Biochemist: The target is the HTH-type transcriptional regulator YbiH from Enterobacteriaceae, possibly just one domain: MIMLLTQEHTVNLSKFISREQLSPTAAYQLVHEQVIDPLHTYLTRLIAAYTGCDANDTRMILHTHALLGEVLAFRLGKETILLRTGWPQFDEEKAELIYQTVTCHIDLILHGLTQRSLD

The starting design is a 93-residue minibinder: MSERERRIRRLQVELIARVLGLSEEEAEEYVDELEEEFSRVPDPAPFFLKVLFYYLLYLLVSDEGVSREEARELARRRAEREVDEEEAEEEED

Predicted starting complex, target first:
Amino acid sequence: MIMLLTQEHTVNLSKFISREQLSPTAAYQLVHEQVIDPLHTYLTRLIAAYTGCDANDTRMILHTHALLGEVLAFRLGKETILLRTGWPQFDEEKAELIYQTVTCHIDLILHGLTQRSLD
Amino acid sequence: MSERERRIRRLQVELIARVLGLSEEEAEEYVDELEEEFSRVPDPAPFFLKVLFYYLLYLLVSDEGVSREEARELARRRAEREVDEEEAEEEED
Repeated sequence: MIMLLTQEHTVNLSKFISREQLSPTAAYQLVHEQVIDPLHTYLTRLIAAYTGCDANDTRMILHTHALLGEVLAFRLGKETILLRTGWPQFDEEKAELIYQTVTCHIDLILHGLTQRSLD
Repeated sequence: MSERERRIRRLQVELIARVLGLSEEEAEEYVDELEEEFSRVPDPAPFFLKVLFYYLLYLLVSDEGVSREEARELARRRAEREVDEEEAEEEED
């Protein structure tokens, strides 16, 4: 499915996924099963293992989903961010600022979930 | 190696393989390289996730695609940078 849309290992996969979230077709089910579900499942299990939490807890699935959603938000909400910041485009400097924001949340989430598992 | 450590390693390999487009063997080698890089920091878990999310952000924010080899090299360079930045913060303190 994804290879039919591109001839390369490209960011075009992200554009396809973003479009399908808004107007799902039968193709989305295949992308979910082959790409999204394994990534989401393995990441949930890894974060749970790091923090001592239960990977089968719906709340862990939701925490993982929210964290992954931050990545997607900069793709889906790119124009909003450019307007809010006044940036003419994303460049390497802006990408670094976005990265630092997301990794700050990674630190906070790992710490917070670890503390809750100790309680 | 404990059962928890074995589960974590399997998850790391699966995630790296899928995100970076690597074979299982290539992903295992890369996880070993990351583990070596992160052996110098007290808690490697945040660093592994930061490298992983760097790639997800790079792929979603970038207008250009990358090959598997490029992705692996970018992740390696990010891992080195994360360790260097941690060491610089420790010296400042």

How does it sit?

Structural biologist: Its first helix lies against the target's Tyr42, Leu46 and Tyr50. Its third covers a hydrophobic surface including Leu67, Val71 and Ile106, and its fourth reaches the target's Glu96 and Tyr99. All structures and outcomes here are computed, not measured.

Biochemist: The binder's Ile8 rests on target Ala49 and Tyr50, and its Glu14 on Tyr42. Is valine in place of Ile8, with proline in place of Glu14, harmful or helpful?

Structural biologist: Very harmful, apparently: no reliable binding arrangement is predicted. Proline probably disrupts the first helix, though the shorter valine may contribute.

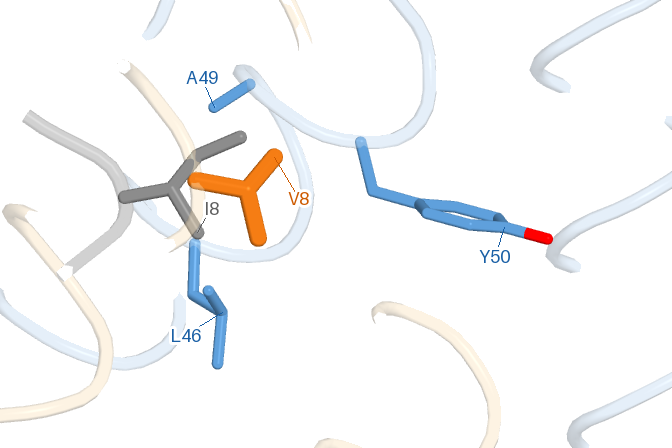
Valine in place of Ile8 near Leu46, Ala49 and Tyr50, with the old side chain gray, the new one orange and target residues blue. Each close-up shows one of several predicted models, with close polar atoms joined by dashes; the text goes by what most predictions agree on, which may be fewer bonds.

Biochemist: Phe53 touches target Leu43, Leu67, Leu68, Val71 and Ile106, while Leu57 touches Val71, Tyr99 and Val102. Tighter or looser binding with leucine in place of Phe53 and phenylalanine in place of Leu57?

Structural biologist: Much looser, by prediction. Leu53 keeps only Leu67 and Ile106, while Phe57 meets Val71, Ala95 and Ile98. Both remain hydrophobic, so shape seems to matter.

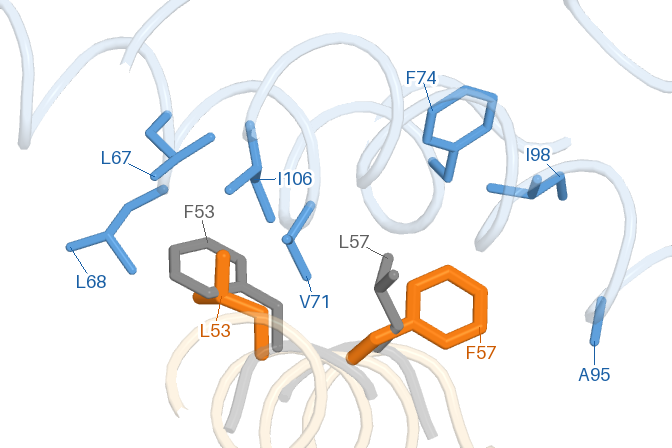
Leucine in place of Phe53 and phenylalanine in place of Leu57, near target Leu67, Val71, Ile98 and Ile106.

Biochemist: The binder's loop residues Val66 and Ser67 make no lasting target contact. With serine in place of Val66 and leucine in place of Ser67, would binding get stronger?

Structural biologist: No, it is predicted to weaken greatly, with no dependable docking. The contacts don't explain why.

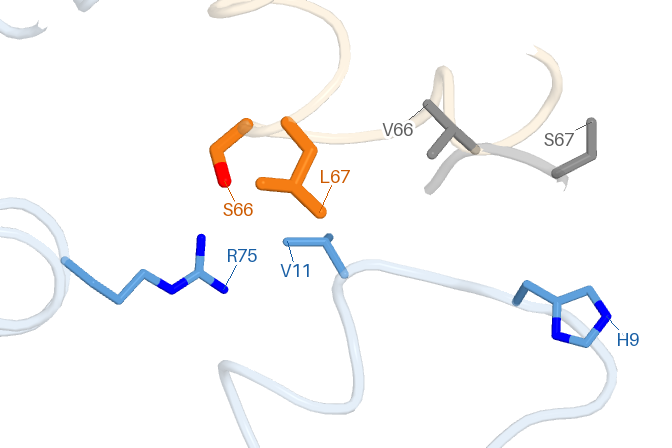
Serine in place of Val66 and leucine in place of Ser67, overlaid on the earlier pose near target His9, Val11 and Arg75.

Biochemist: Next come arginine in place of Glu14, which touches target Tyr42, and lysine in place of Leu57, which touches Val71, Tyr99 and Val102. Is this binder worse than the baseline, our best so far?

Structural biologist: Yes, far worse in the prediction. The binder shifts, and neither new residue holds a steady contact. Burying lysine's charge among hydrophobic side chains is probably costly.

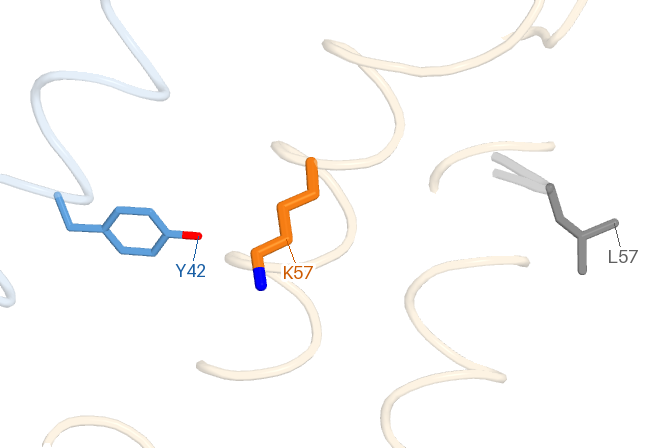
Lysine in place of Leu57, with the old binder overlaid on the new pose and target Tyr42 drawn.

Biochemist: Lys50 touches target Thr103 and forms a salt bridge with Asp107. Leu60 touches Val71, and its backbone hydrogen-bonds to Arg75. What happens with arginine in place of Lys50 and phenylalanine in place of Leu60?

Structural biologist: Predicted binding improves, and both substitutions enter the baseline. Arg50 keeps lysine's contacts, while Phe60 adds target Ser14, Ile17 and Leu72. The ring's reach is a plausible cause, though the substitutions come together.

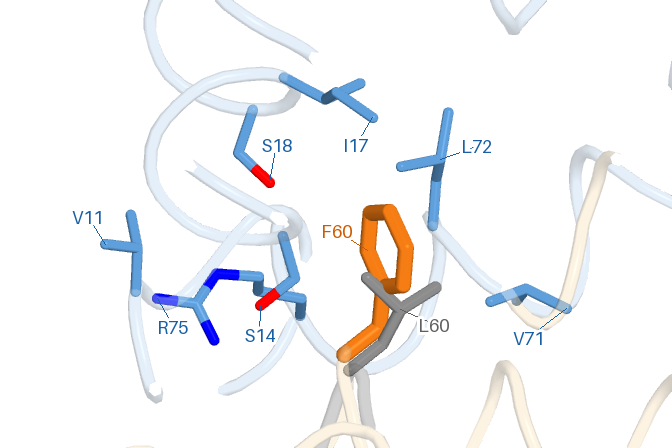
Phenylalanine in place of Leu60, near target Ser14, Ile17, Val71, Leu72 and Arg75.

Biochemist: Leu49 sits against target Tyr50, Ile106 and Leu110. Is tryptophan in place of Leu49, with leucine in place of the new Phe60, harmful or helpful?

Structural biologist: Severely harmful, it appears, as no convincing complex is predicted. The starting design docks with Leu60, so I suspect tryptophan is too bulky here.

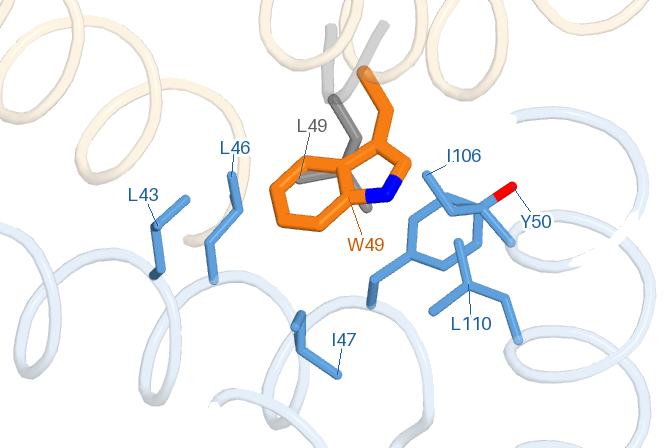
Tryptophan in place of Leu49, near target Tyr50, Ile106 and Leu110.

Biochemist: Leu11 lies on target Tyr42, Arg45 and Leu46, with Glu14 also on Tyr42. Tighter or looser after glutamate in place of Leu11 and asparagine in place of Glu14?

Structural biologist: Far looser, computationally, and the placement becomes uncertain. Glutamate probably cannot replace leucine's hydrophobic packing, even near Arg45, and asparagine favors helices less.

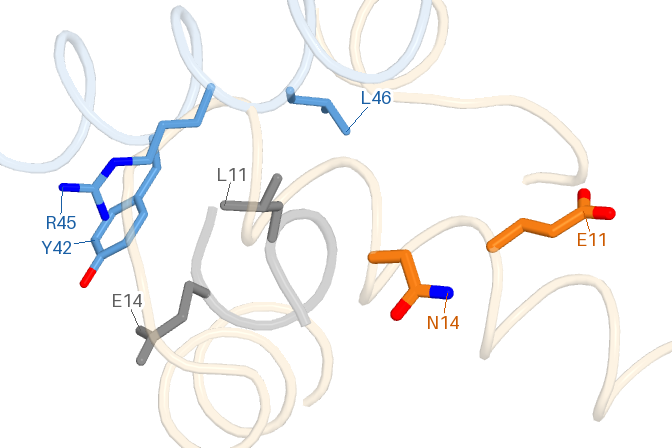
Glutamate in place of Leu11 and asparagine in place of Glu14, overlaid on the earlier pose near target Tyr42, Arg45 and Leu46.

Biochemist: Leu15 nestles among target Leu39, Tyr42, Leu43 and Leu46, while Arg68 only grazes Thr6 and Gln7. Would glutamate in place of both Leu15 and Arg68 strengthen binding?

Structural biologist: No, it is expected to weaken sharply, leaving no trustworthy pose. A charge in Leu15's greasy surroundings is the likelier problem.

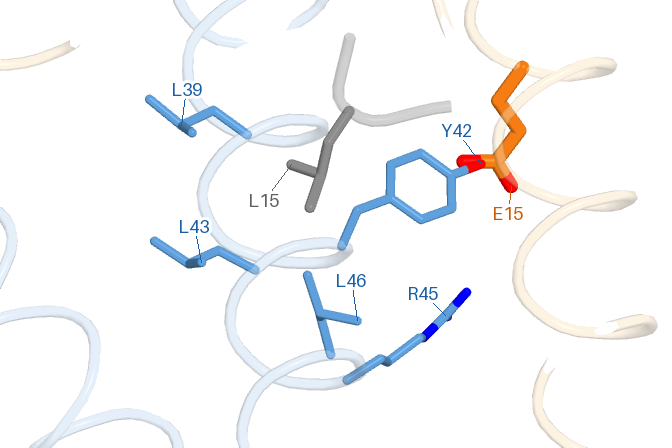
Glutamate in place of Leu15, overlaid on the earlier pose near target Leu39, Tyr42, Leu43 and Leu46.

Biochemist: Glu14 touches target Tyr42, and Tyr58 touches Tyr99. Is the binder worse with methionine in place of Glu14 and glycine in place of Tyr58?

Structural biologist: No, predicted binding is about the same, so the baseline stands. Met14 still meets Tyr42, and Gly58 hardly reaches Tyr99. Neither original side chain seems essential.

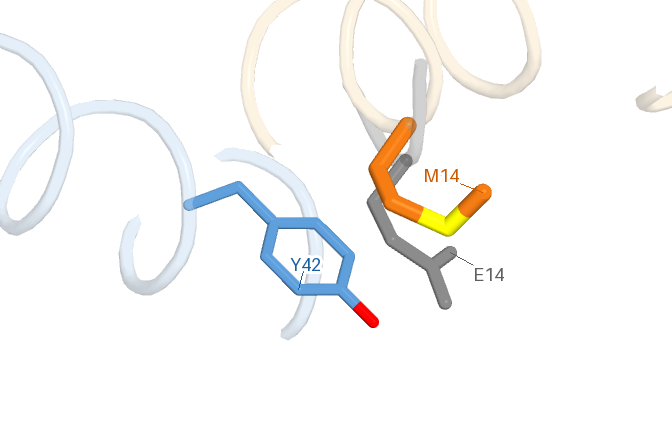
Methionine in place of Glu14, beside target Tyr42.

Biochemist: Tyr54 contacts target Tyr99 and Thr103, and Phe60 still spans Ser14, Ile17, Val71 and Leu72. What happens with histidine in place of Tyr54 and methionine in place of Phe60?

Structural biologist: Modelled binding deteriorates badly. His54 loses Thr103, Met60 loses Ile17, and the binder's Tyr58 leaves Tyr99. Thinner packing at either site could be responsible.

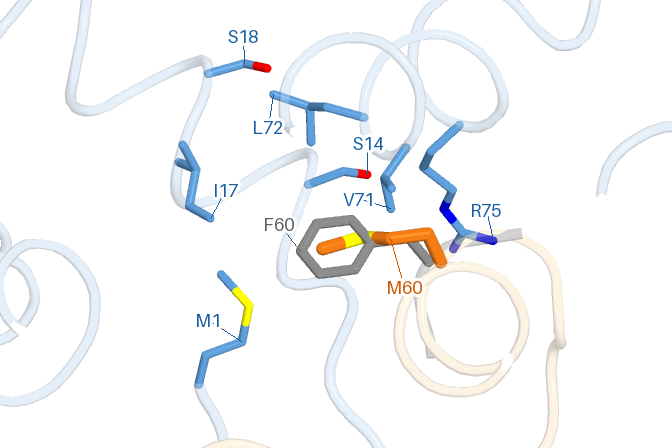
Methionine in place of Phe60, near target Ser14, Ile17, Val71 and Leu72.

Biochemist: Ala45 touches target Tyr50. Is leucine in place of both Ala45 and Phe60, with its patch around target Ile17, harmful or helpful?

Structural biologist: Harmful, the prediction says. Leu45 adds target Leu46, and Leu60 now meets Thr10, Val11 and Val71. The binder shifts, and its Ile8, Gln12 and Leu49 all lose Tyr50. Crowding at 45 or the missing ring may explain it.

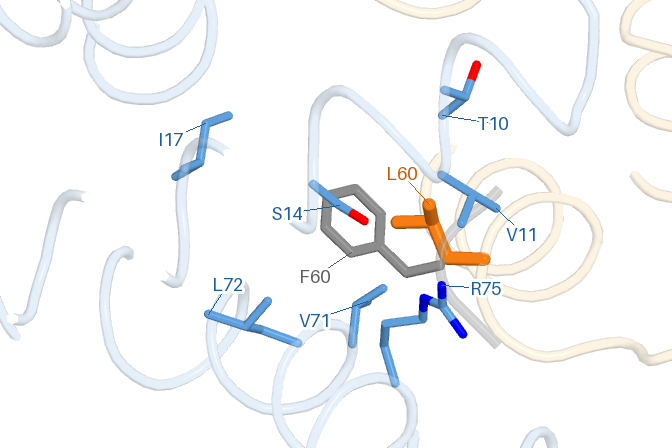
Leucine in place of Phe60, near target Thr10, Val11, Ile17 and Val71.

Biochemist: Ile8 lies on target Ala49 and Tyr50, and Phe53 in the hydrophobic patch around Leu67. Tighter or looser with glycine in place of Ile8 and leucine in place of Phe53?

Structural biologist: Much looser, as modelled, with no credible docking. Both helices lose hydrophobic bulk, and glycine may also destabilize the first.

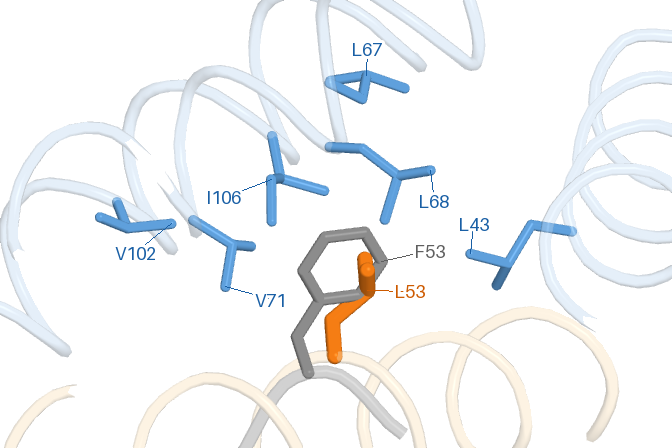
Leucine in place of Phe53, near target Leu43, Leu67, Leu68, Val71 and Ile106.

Biochemist: The binder's Arg78 forms a salt bridge with target Glu96 and touches Tyr99. Would glutamine in place of Arg78, plus leucine in place of Phe60 over target Ile17, strengthen binding?

Structural biologist: No, it is predicted to weaken. Gln78 makes only a hydrogen bond to Glu96, and Leu60 packs against just Thr10 and Val71. Losing either the charge or the ring could account for it.

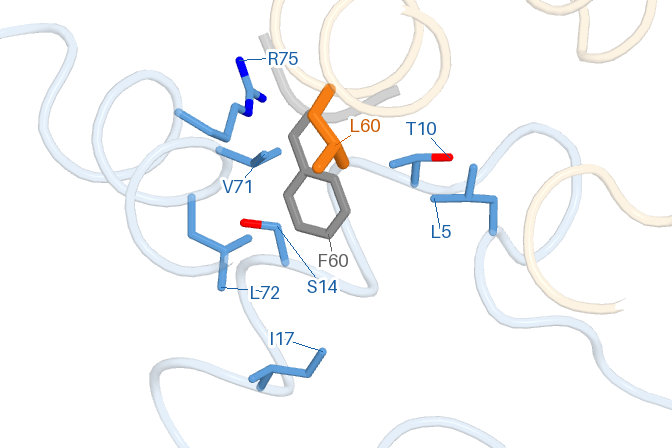
Leucine in place of Phe60, near target Thr10, Ser14, Ile17 and Val71.

Biochemist: Ser62, in a loop, hydrogen-bonds through its backbone to target Arg75, and Arg78 still pairs with Glu96. Is the binder worse with phenylalanine in place of Ser62 and lysine in place of Arg78?

Structural biologist: No, it is predicted to bind better, and both join the baseline. Phe62 settles on target Ala95, Ile98 and Tyr99, and Lys78 preserves the salt bridge. The binder's Val61 gains contacts too, although Phe60 loses Ile17, Val71 and Leu72. The newly covered hydrophobic surface may drive the gain.

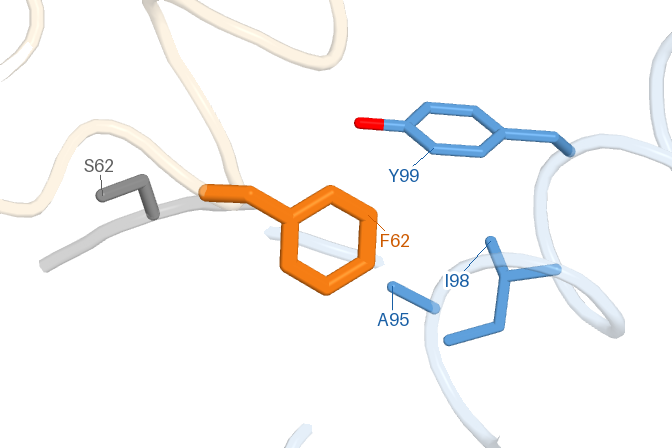
Phenylalanine in place of Ser62, against target Ala95, Ile98 and Tyr99.

Biochemist: What happens with proline in place of Leu57, which touches target Val71, Tyr99 and Val102, and arginine in place of Lys78, the partner of Glu96?

Structural biologist: Computed binding deteriorates drastically, and no reliable complex emerges. Earlier baselines tolerate Arg78, so proline probably distorts the third helix.

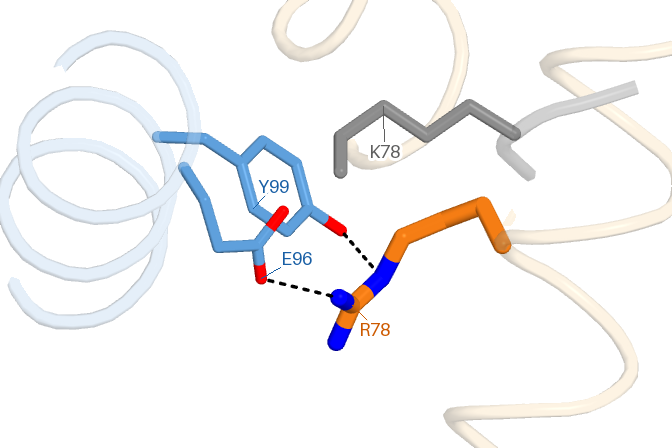
Arginine in place of Lys78, near target Glu96 and Tyr99.

Biochemist: Glu14 touches target Tyr42, while Arg68 now hydrogen-bonds to the backbone of Leu5 and contacts Gln7 and Thr10. Is aspartate in place of Glu14, with isoleucine in place of Arg68, harmful or helpful?

Structural biologist: Neither, according to the prediction, so the baseline stays. Asp14 keeps Tyr42, and Ile68 merely brushes Thr6, Gln7 and Thr10. Arginine's hydrogen bond seems dispensable.

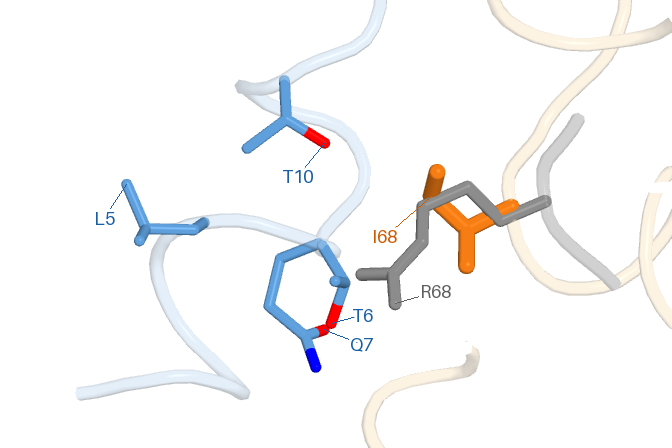
Isoleucine in place of Arg68, near target Leu5, Thr6, Gln7 and Thr10.

Biochemist: Which design is best overall?

Structural biologist: The one carrying Arg50, Phe60, Phe62 and Lys78. It is predicted to bind better than the start, with a confidently modelled interface: MSERERRIRRLQVELIARVLGLSEEEAEEYVDELEEEFSRVPDPAPFFLRVLFYYLLYLFVFDEGVSREEARELARRKAEREVDEEEAEEEED

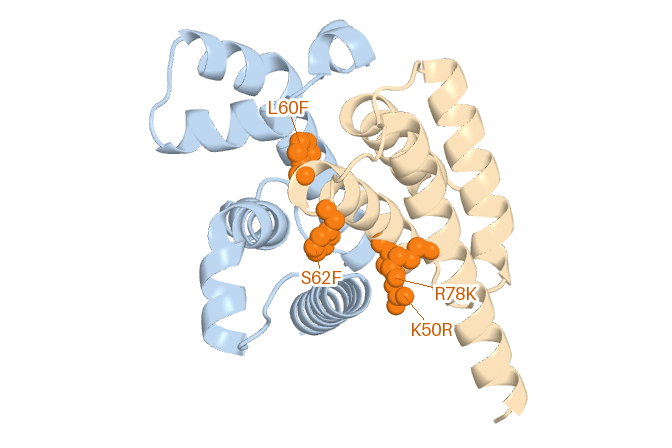
The final complex, with the target pale blue, the binder pale orange and side chains that differ from the start as orange spheres.

Biochemist: So what does this target want from a binder?

Structural biologist: Every step pairs substitutions, so individual roles are inferred. The predictions favor well-fitted hydrophobic side chains: the binder's Ile8, Leu11 and Leu15 along the target's Tyr42 to Tyr50, and its Leu49, Phe53 and Leu57 over the surface around Leu67, Val71 and Ile106. They favor aromatic rings at binder positions 54, 60 and 62, and positive charges at 50 and 78, facing target Asp107 and Glu96. Binder positions 14, 58 and 68 accept some variation.

They disfavor proline in the contacting helices, charges at 11, 15 or 57, smaller residues at 8 or 53, and extra bulk at 45, 49 or 57. Even the loop at 66 and 67 deserves caution, despite making no steady contact with the target.